# Designing a minibinder for a Halomonas helix-hairpin-helix protein

Our target is a Halomonas protein containing a class 1 helix-hairpin-helix DNA-binding motif, and the sequence may represent just one domain.

Target sequence: MKTLLKALSLSLLLGTASMALAQEVAPININTADAELLAELPGIGNAKAQAIIDERDANGPFDSVDALARVNGIGEATVANLRDQVEY

We start from a 91-residue minibinder: SFILIFLLKMTTRMMIEAVKNEGGSSNPKNIEKLLKTLYKLDKAIDENDLKEMDIKIQHIGHRVRKYPFANPKIKEYAVLLYPIFQALEAQ

Co-folded model of the target and the binder:
């Protein structure tokens, strides 16, 4: 029983892994990530992470990664450096 | 869906076991932080807390992207978490 259950679980995981090949781990979503996670982005510290959250709470979710530039202290260079780690 | 919750739970538990068995070549602080985040995800699944699941899956993805692990299964499990969660969230 335990061996069969382990074999079924492994087969299920292998099947889903085959469908997920070429996929990457979860990116950081600038609309749902918490402040701690946003602060891990290059050029984003604790103050800018909170500013991102304040901006999306006040004016709604960002509709692009480039929209981050409207946050005080975040410029085009910062957006370029973090672009490959995020989604919206 | 019961099936999607079960799959997310099993993937999380298998990732926990893989990380617990990670050999001495990995940074112990990194292992500890990843395990804590995985246990928080495991709890969020039991509580059906979609927001907490989303946040913890992103934290796991960031850590696995940033730090190398010797066991390739760790990344393979981490890659599965996000699409399973997206399917769960979309229903």
């Amino acid at each position: 029983m335990k061996t069969l259950l382990k074999a079924l679980s492994l087969s299920l995981l292998l099947g889903t892994a085959s469908m997920a090949l070429a996929q990457e781990v979860a990116p950081i979503n600038i609309n749902t990530a918490d402040a701690e996670l946003l602060a891990e982005l290059p050029g984003i510290g604790n103050a800018k992470a909170q500013a991102i959250i304040d901006e999306r709470d006040a004016n709604g979710p960002f509709d692009s990664v480039d929209a981050l530039a409207r946050v005080n202290g975040i410029g085009e260079a910062t957006v370029a450096n973090l672009r490959d780690q995020v989604e919206y | 869906s019961f099936i999607l919750i079960f799959l997310l739970k099993m993937t999380t538990r298998m990732m926990i076991e893989a990380v617990k068995n990670e050999g001495g070549s990995s940074n112990p602080k990194n292992i500890e932080k990843l395990l804590k985040t995985l246990y928080k995800l495991d709890k969020a699944i039991d509580e059906n807390d979609l927001k907490e699941m989303d946040i913890k899956i992103q934290h796991i993805g960031h850590r696995v992207r940033k730090y190398p692990f010797a066991n390739p299964k760790i990344k393979e499990y981490a890659v599965l978490l996000y699409p399973i969660f997206q399917a769960l969230e979309a229903q």

The site centres on a target loop, Q23 to D34, and the following helix, which carries E36, L37 and E40. Target E87 lies nearby. The binder approaches mainly with its third and fourth helices.

All the structures and binding effects we will see are computed, and none is measured. Each trial edits the binder and compares it with the best design so far, the reference.

## Trial 1: Q58→A + H59→Y + L80→W

Q58→A + H59→Y + L80→W versus the reference: the predicted advantage goes to the reference. On the binder's third helix, Q58 hydrogen-bonds to target T32 and the N29 backbone, and H59 to target D34. Alanine and tyrosine keep none of these bonds. On the fourth helix, tryptophan trades target A17 for L12 and L13, and the binder shifts. The lost bonds plausibly outweigh the new packing.

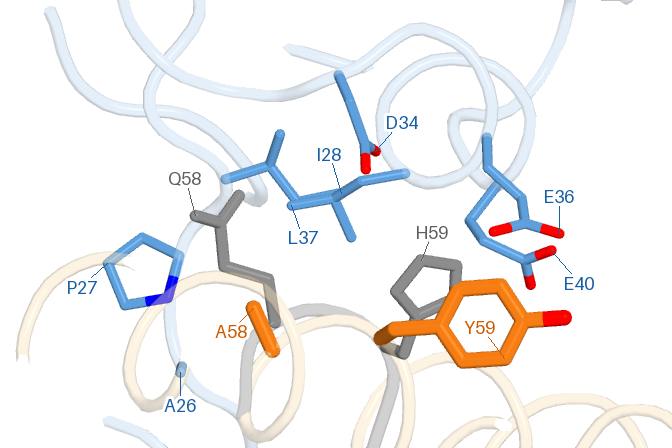
Q58→A and H59→Y near target D34, E36, L37 and E40, with old side chains gray, new ones orange and target residues blue. In every panel, a dashed line is a polar contact in that particular model; the text follows the consensus of the predictions, so the two can differ.

## Trial 2: G61→V + V64→Y + Y82→N

Modelling G61→V + V64→Y + Y82→N suggests much poorer binding. No reliable complex emerges. In the reference, binder G61 and V64 lie against target V25, while Y82 covers target A26 and P27 and bonds to E87. Added bulk may crowd the loop, while asparagine removes a packing ring.

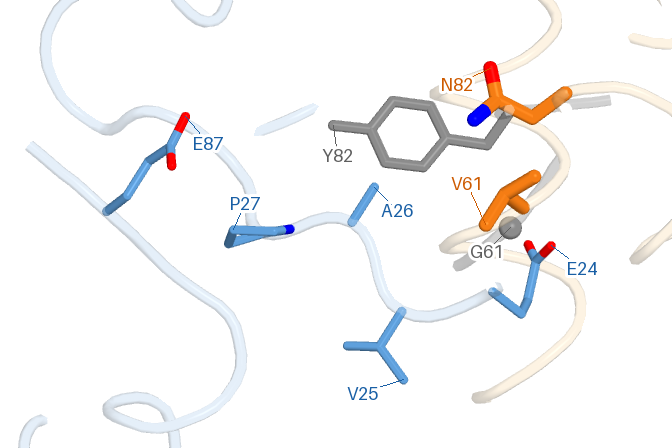
Y82→N and G61→V beside target V25, A26, P27 and E87.

## Trial 3: Q58→F + H62→L + P83→N

The Q58→F + H62→L + P83→N variant is predicted to engage the target far less strongly than the reference, with no convincing placement. Phenylalanine cannot supply the hydrogen bonds of binder Q58, which makes it a suspect. But we also replace H62, which rests on target L37 and E40, and P83, which has no steady contact.

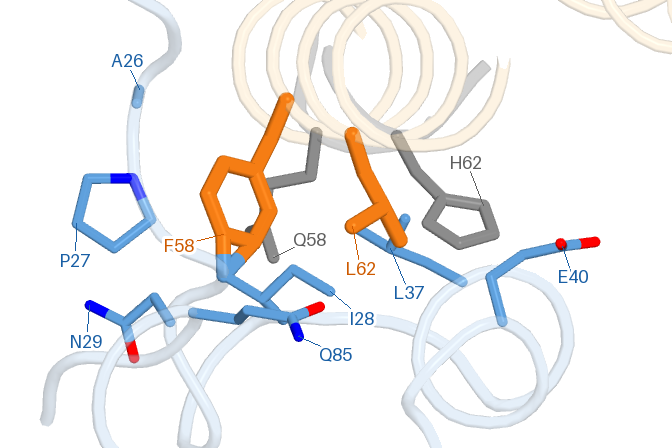
Q58→F and H62→L near target I28, N29, L37 and E40.

## Trial 4: I55→L

I55→L is favorable for predicted binding. On the third helix, isoleucine touches target D34, whereas leucine also reaches A33, which binder Q58 gives up. Leucine branches farther from the backbone and generally suits helices better, so it may sit more comfortably here. This variant becomes the reference.

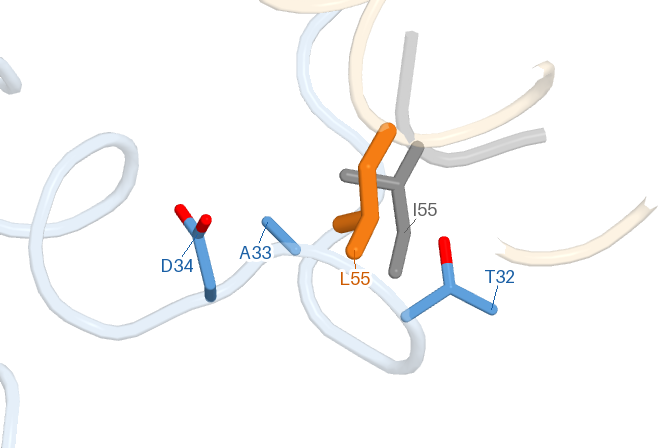
I55→L beside target T32, A33 and D34.

## Trial 5: I3→F + H59→Y + R63→A

Against I3→F + H59→Y + R63→A, the reference keeps the computed advantage. Binder H59 bonds to target D34 and touches E36 and L37, but this tyrosine retains only L37, a possible reason for the decline. The new F3 merely grazes target L10, and position 63 has no steady partner before or after.

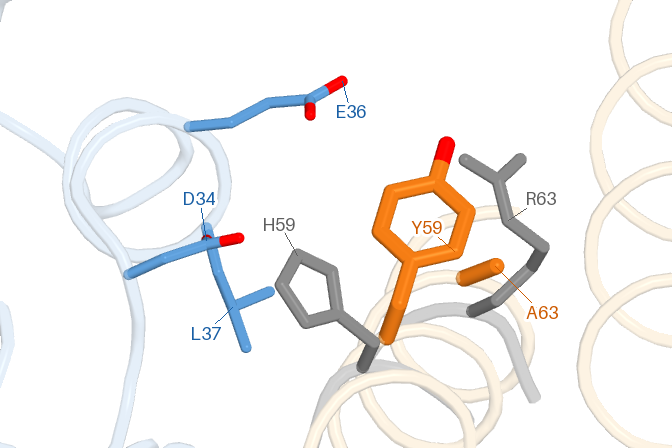
H59→Y and R63→A with target D34, E36 and L37.

## Trial 6: L55→K + I57→V + Q86→N

For L55→K + I57→V + Q86→N, the calculation suggests much poorer binding. Lysine might seem a natural partner for target D34, yet it forms no salt bridge and loses leucine's contact with A33 as the binder shifts. Binder position 57 still only brushes target A26, and 86 has no steady contact. These small changes don't fully explain the drop.

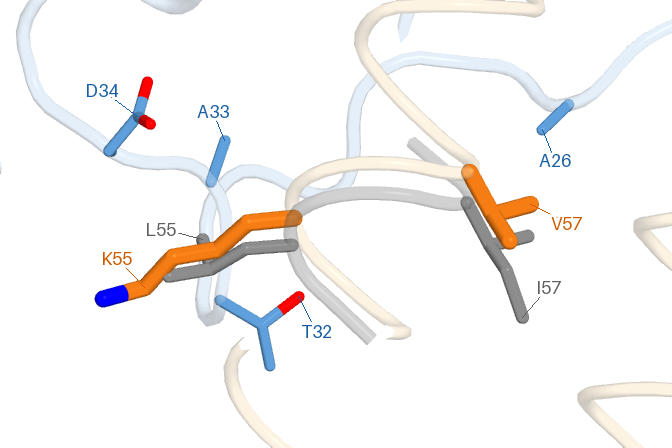
L55→K and I57→V with target A26, A33 and D34.

## Trial 7: R65→Y + K75→I + V79→R

We expect the R65→Y + K75→I + V79→R variant to bind far less strongly than the reference. Tyrosine keeps target V25 but loses arginine's bond to the A26 backbone. On the fourth helix, V79 nestles against target Q23, E24 and V25, and K75 grazes Q23. Neither replacement holds a contact. The binder moves, and its Q58 and H59 lose their hydrogen bonds. New salt bridges to target D34 and E36 apparently cannot compensate.

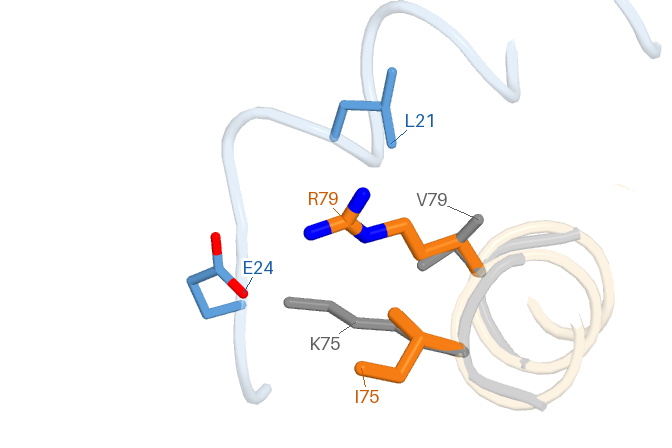
V79→R and K75→I near target L21 and E24, with the old binder laid onto the new pose.

## Trial 8: K75→S + V79→N + Y82→K

K75→S + V79→N + Y82→K is strongly unfavorable for predicted binding. Serine loses the light touch on target Q23, and asparagine, unlike the snug valine, only skims A20 and E24. Lysine forms a salt bridge with target E87 but abandons A26 and P27, and the binder shifts. Charge pairing seems a poor substitute for packing along this loop.

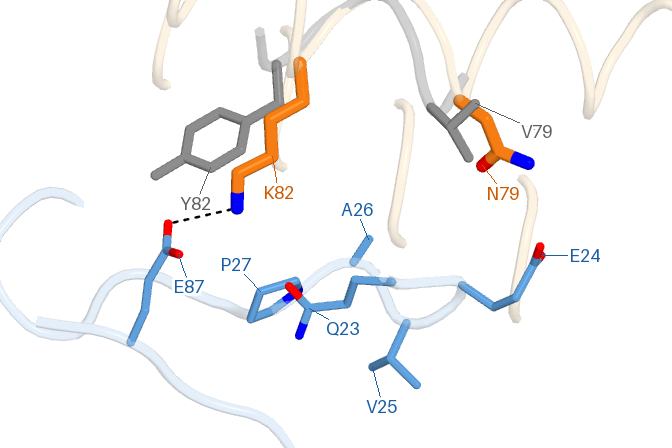
V79→N and Y82→K along target Q23 to P27, with E87.

## Trial 9: L7→W + V79→W + Y82→L

L7→W + V79→W + Y82→L versus the reference: a large predicted advantage to the reference. The variant finds no dependable fit. Binder L7 has no steady contact to lose, but tryptophan may be too large for V79's place against the target loop, and leucine cannot replace Y82's bond to target E87.

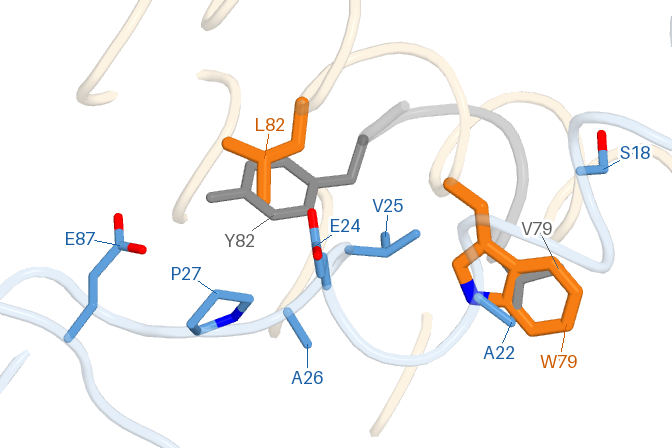
V79→W and Y82→L near target E24 to P27 and E87.

## Trial 10: I31→V + H59→Y + H62→M

Modelling I31→V + H59→Y + H62→M suggests better binding. This time tyrosine hydrogen-bonds to target D34, E36 and the L37 backbone. Flexible, nonpolar methionine keeps target L37 and E40 and also reaches I28. Binder position 31, on the second helix, makes no steady contact. Because tyrosine lacks these bonds in trials 1 and 5, its value probably depends on its neighbours. We carry the whole set into the reference.

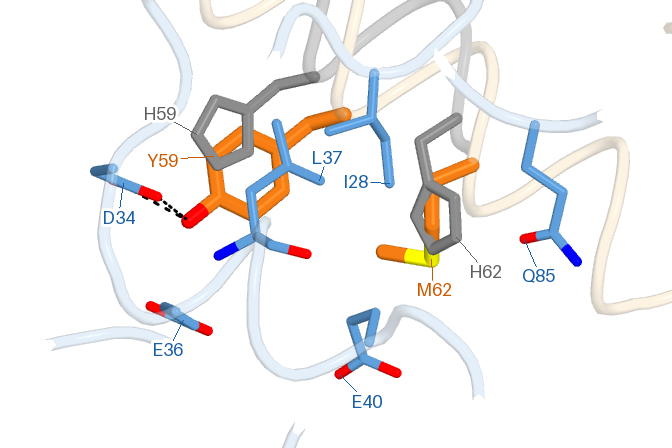
H59→Y and H62→M among target I28, D34, E36, L37 and E40.

## Trial 11: I57→V + Y59→F + Y82→F

The I57→V + Y59→F + Y82→F variant engages the target far less strongly than the reference in the prediction. Both tyrosines lose their hydroxyl groups. The rings still pack, but the hydrogen bonds to target D34, E36, L37 and E87 vanish. Valine, like isoleucine, just brushes target A26. The binder shifts, and its D54 and Q58 release target T32. We infer that a ring alone is not enough in at least one of these places.

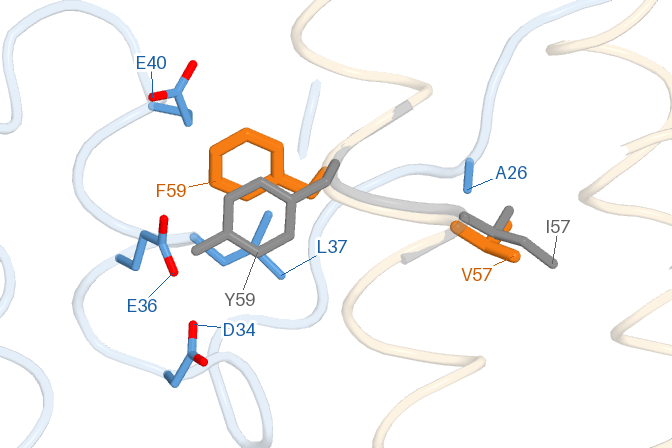
Y59→F and I57→V with target A26, D34, E36, L37 and E40.

## Trial 12: G61→N

G61→N is predicted to be very unfavorable for binding. Glycine scarcely touches target V25 and A26, and asparagine packs against V25. Elsewhere, though, binder D54 loses its bond to target T32, Q58 its packing on N29, and Y82 its contact with P27. A side chain here probably wedges the surfaces apart.

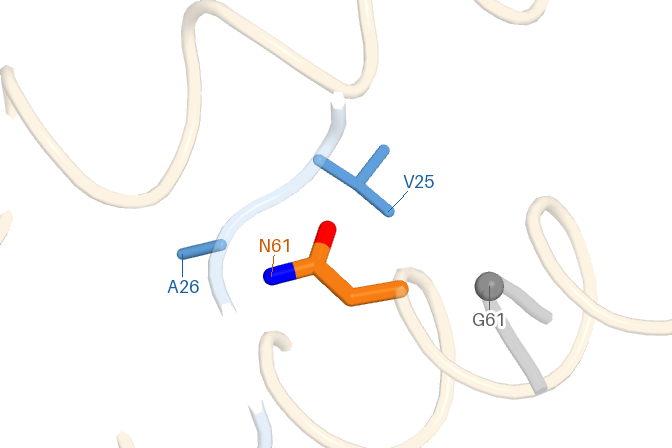
G61→N beside target V25 and A26.

## Trial 13: K56→M + M62→N + Y82→H

Set K56→M + M62→N + Y82→H against the reference, and the predicted advantage goes to the variant. Asparagine keeps methionine's packing on target I28 and L37 and adds a hydrogen bond to E40, whose backbone now also bonds to binder K66. Histidine, another polar ring, still covers target A26 and P27 and bonds to E87. Binder position 56 has no steady contact either way. We cannot divide the credit, and all these edits enter the reference.

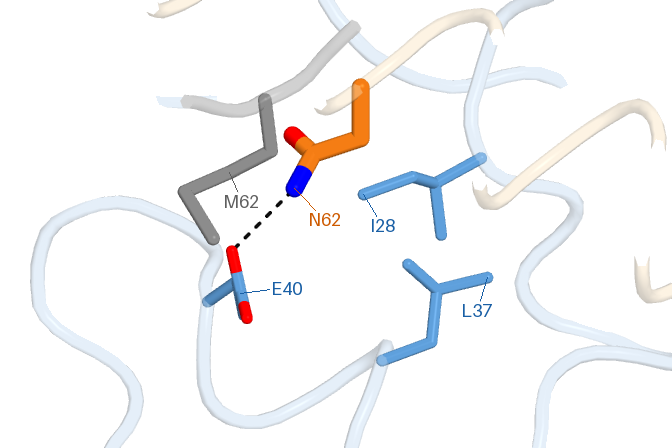
M62→N among target I28, L37 and E40.

## Trial 14: L55→F + G61→L + P83→E

The calculation for L55→F + G61→L + P83→E suggests much poorer binding and yields no trustworthy complex. Phenylalanine enlarges the side chain against target A33 and D34, and glutamate replaces a proline that grazes A22. Given trial 12, crowding by leucine at binder position 61 is a likely contributor.

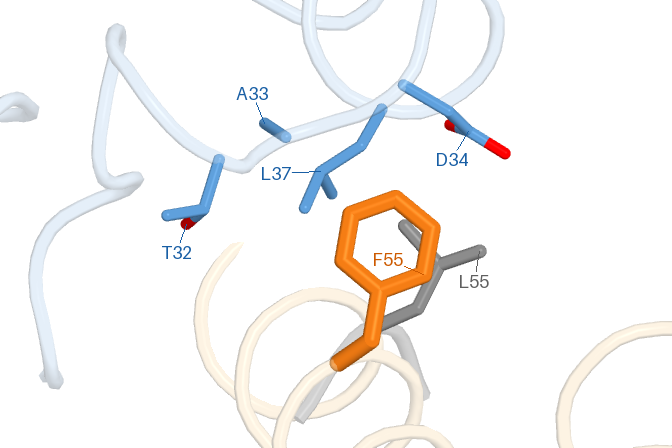
L55→F near target T32, A33, D34 and L37.

## Trial 15: M10→Y + Y59→A + R65→V

The M10→Y + Y59→A + R65→V variant is expected to bind far less strongly than the reference, and its placement is unresolved. Alanine cannot make Y59's bonds to target D34 and E36. Valine lacks R65's reach across target V25 and Q85 and its bond to the A26 backbone. Either loss could matter, whereas binder M10 has no steady target contact.

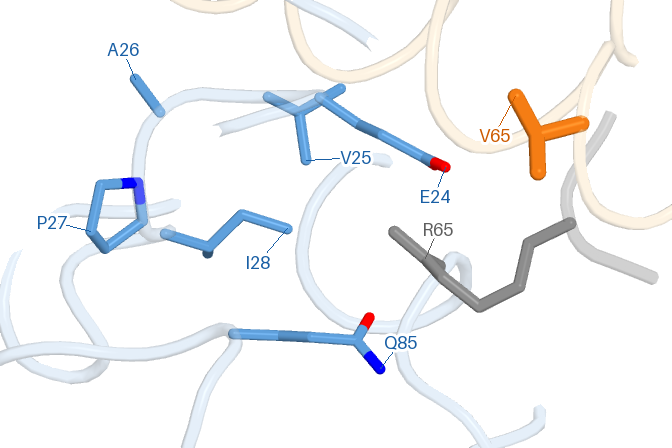
R65→V near target V25, A26 and Q85.

## Trial 16: F6→H + L55→M + Y59→Q

F6→H + L55→M + Y59→Q is strongly unfavorable for computed binding. Binder position 6 stays out of steady contact, and methionine preserves the packing on target A33 and D34. Glutamine, though polar, keeps only target L37 and loses the bonds to D34 and E36, so it is the likeliest cause.

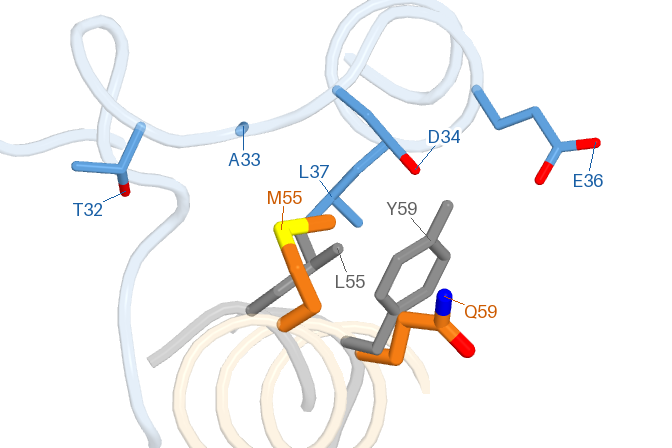
L55→M and Y59→Q with target A33, D34, E36 and L37.

## What this target wants

The best design comes from trial 13. It has a confidently modelled interface and far better predicted binding than the start, from which it differs by I31→V + I55→L + K56→M + H59→Y + H62→N + Y82→H.

Final sequence: SFILIFLLKMTTRMMIEAVKNEGGSSNPKNVEKLLKTLYKLDKAIDENDLKEMDLMIQYIGNRVRKYPFANPKIKEYAVLLHPIFQALEAQ

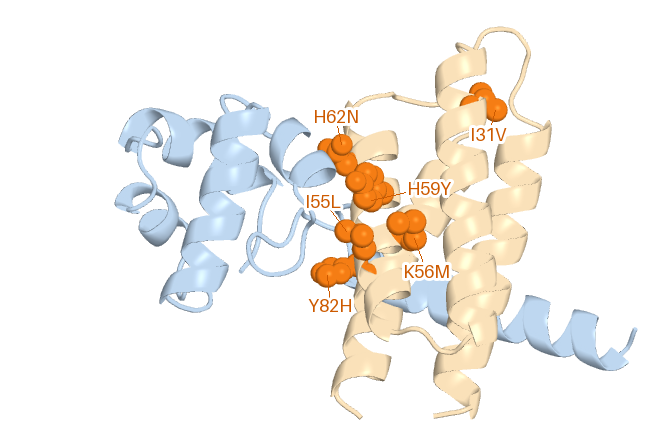
The final complex, with the target pale blue, the binder pale orange and side chains that differ from the start as orange spheres.

On the binder's third helix, the predictions favor leucine at 55 against target A33 and D34, and D54 and Q58 bonding to target T32. They favor side chains that both pack and hydrogen-bond: Y59 at target D34 and E36, provided its neighbours suit it, and N62 at target I28, L37 and E40. Binder K66 adds a salt bridge to that glutamate.

Along the target loop, they favor glycine at binder position 61, compact valines at 64 and 79 against target V25, and R65 bonding to the target A26 backbone. Binder position 82 suits a polar ring, histidine or tyrosine, that covers target P27 and bonds to E87.

They argue against adding a side chain at 61. More tentatively, because those edits come in groups, they discourage bulky or polar residues at 79, removing hydrogen-bonding groups at 58, 59 or 82, and trading close packing for charge.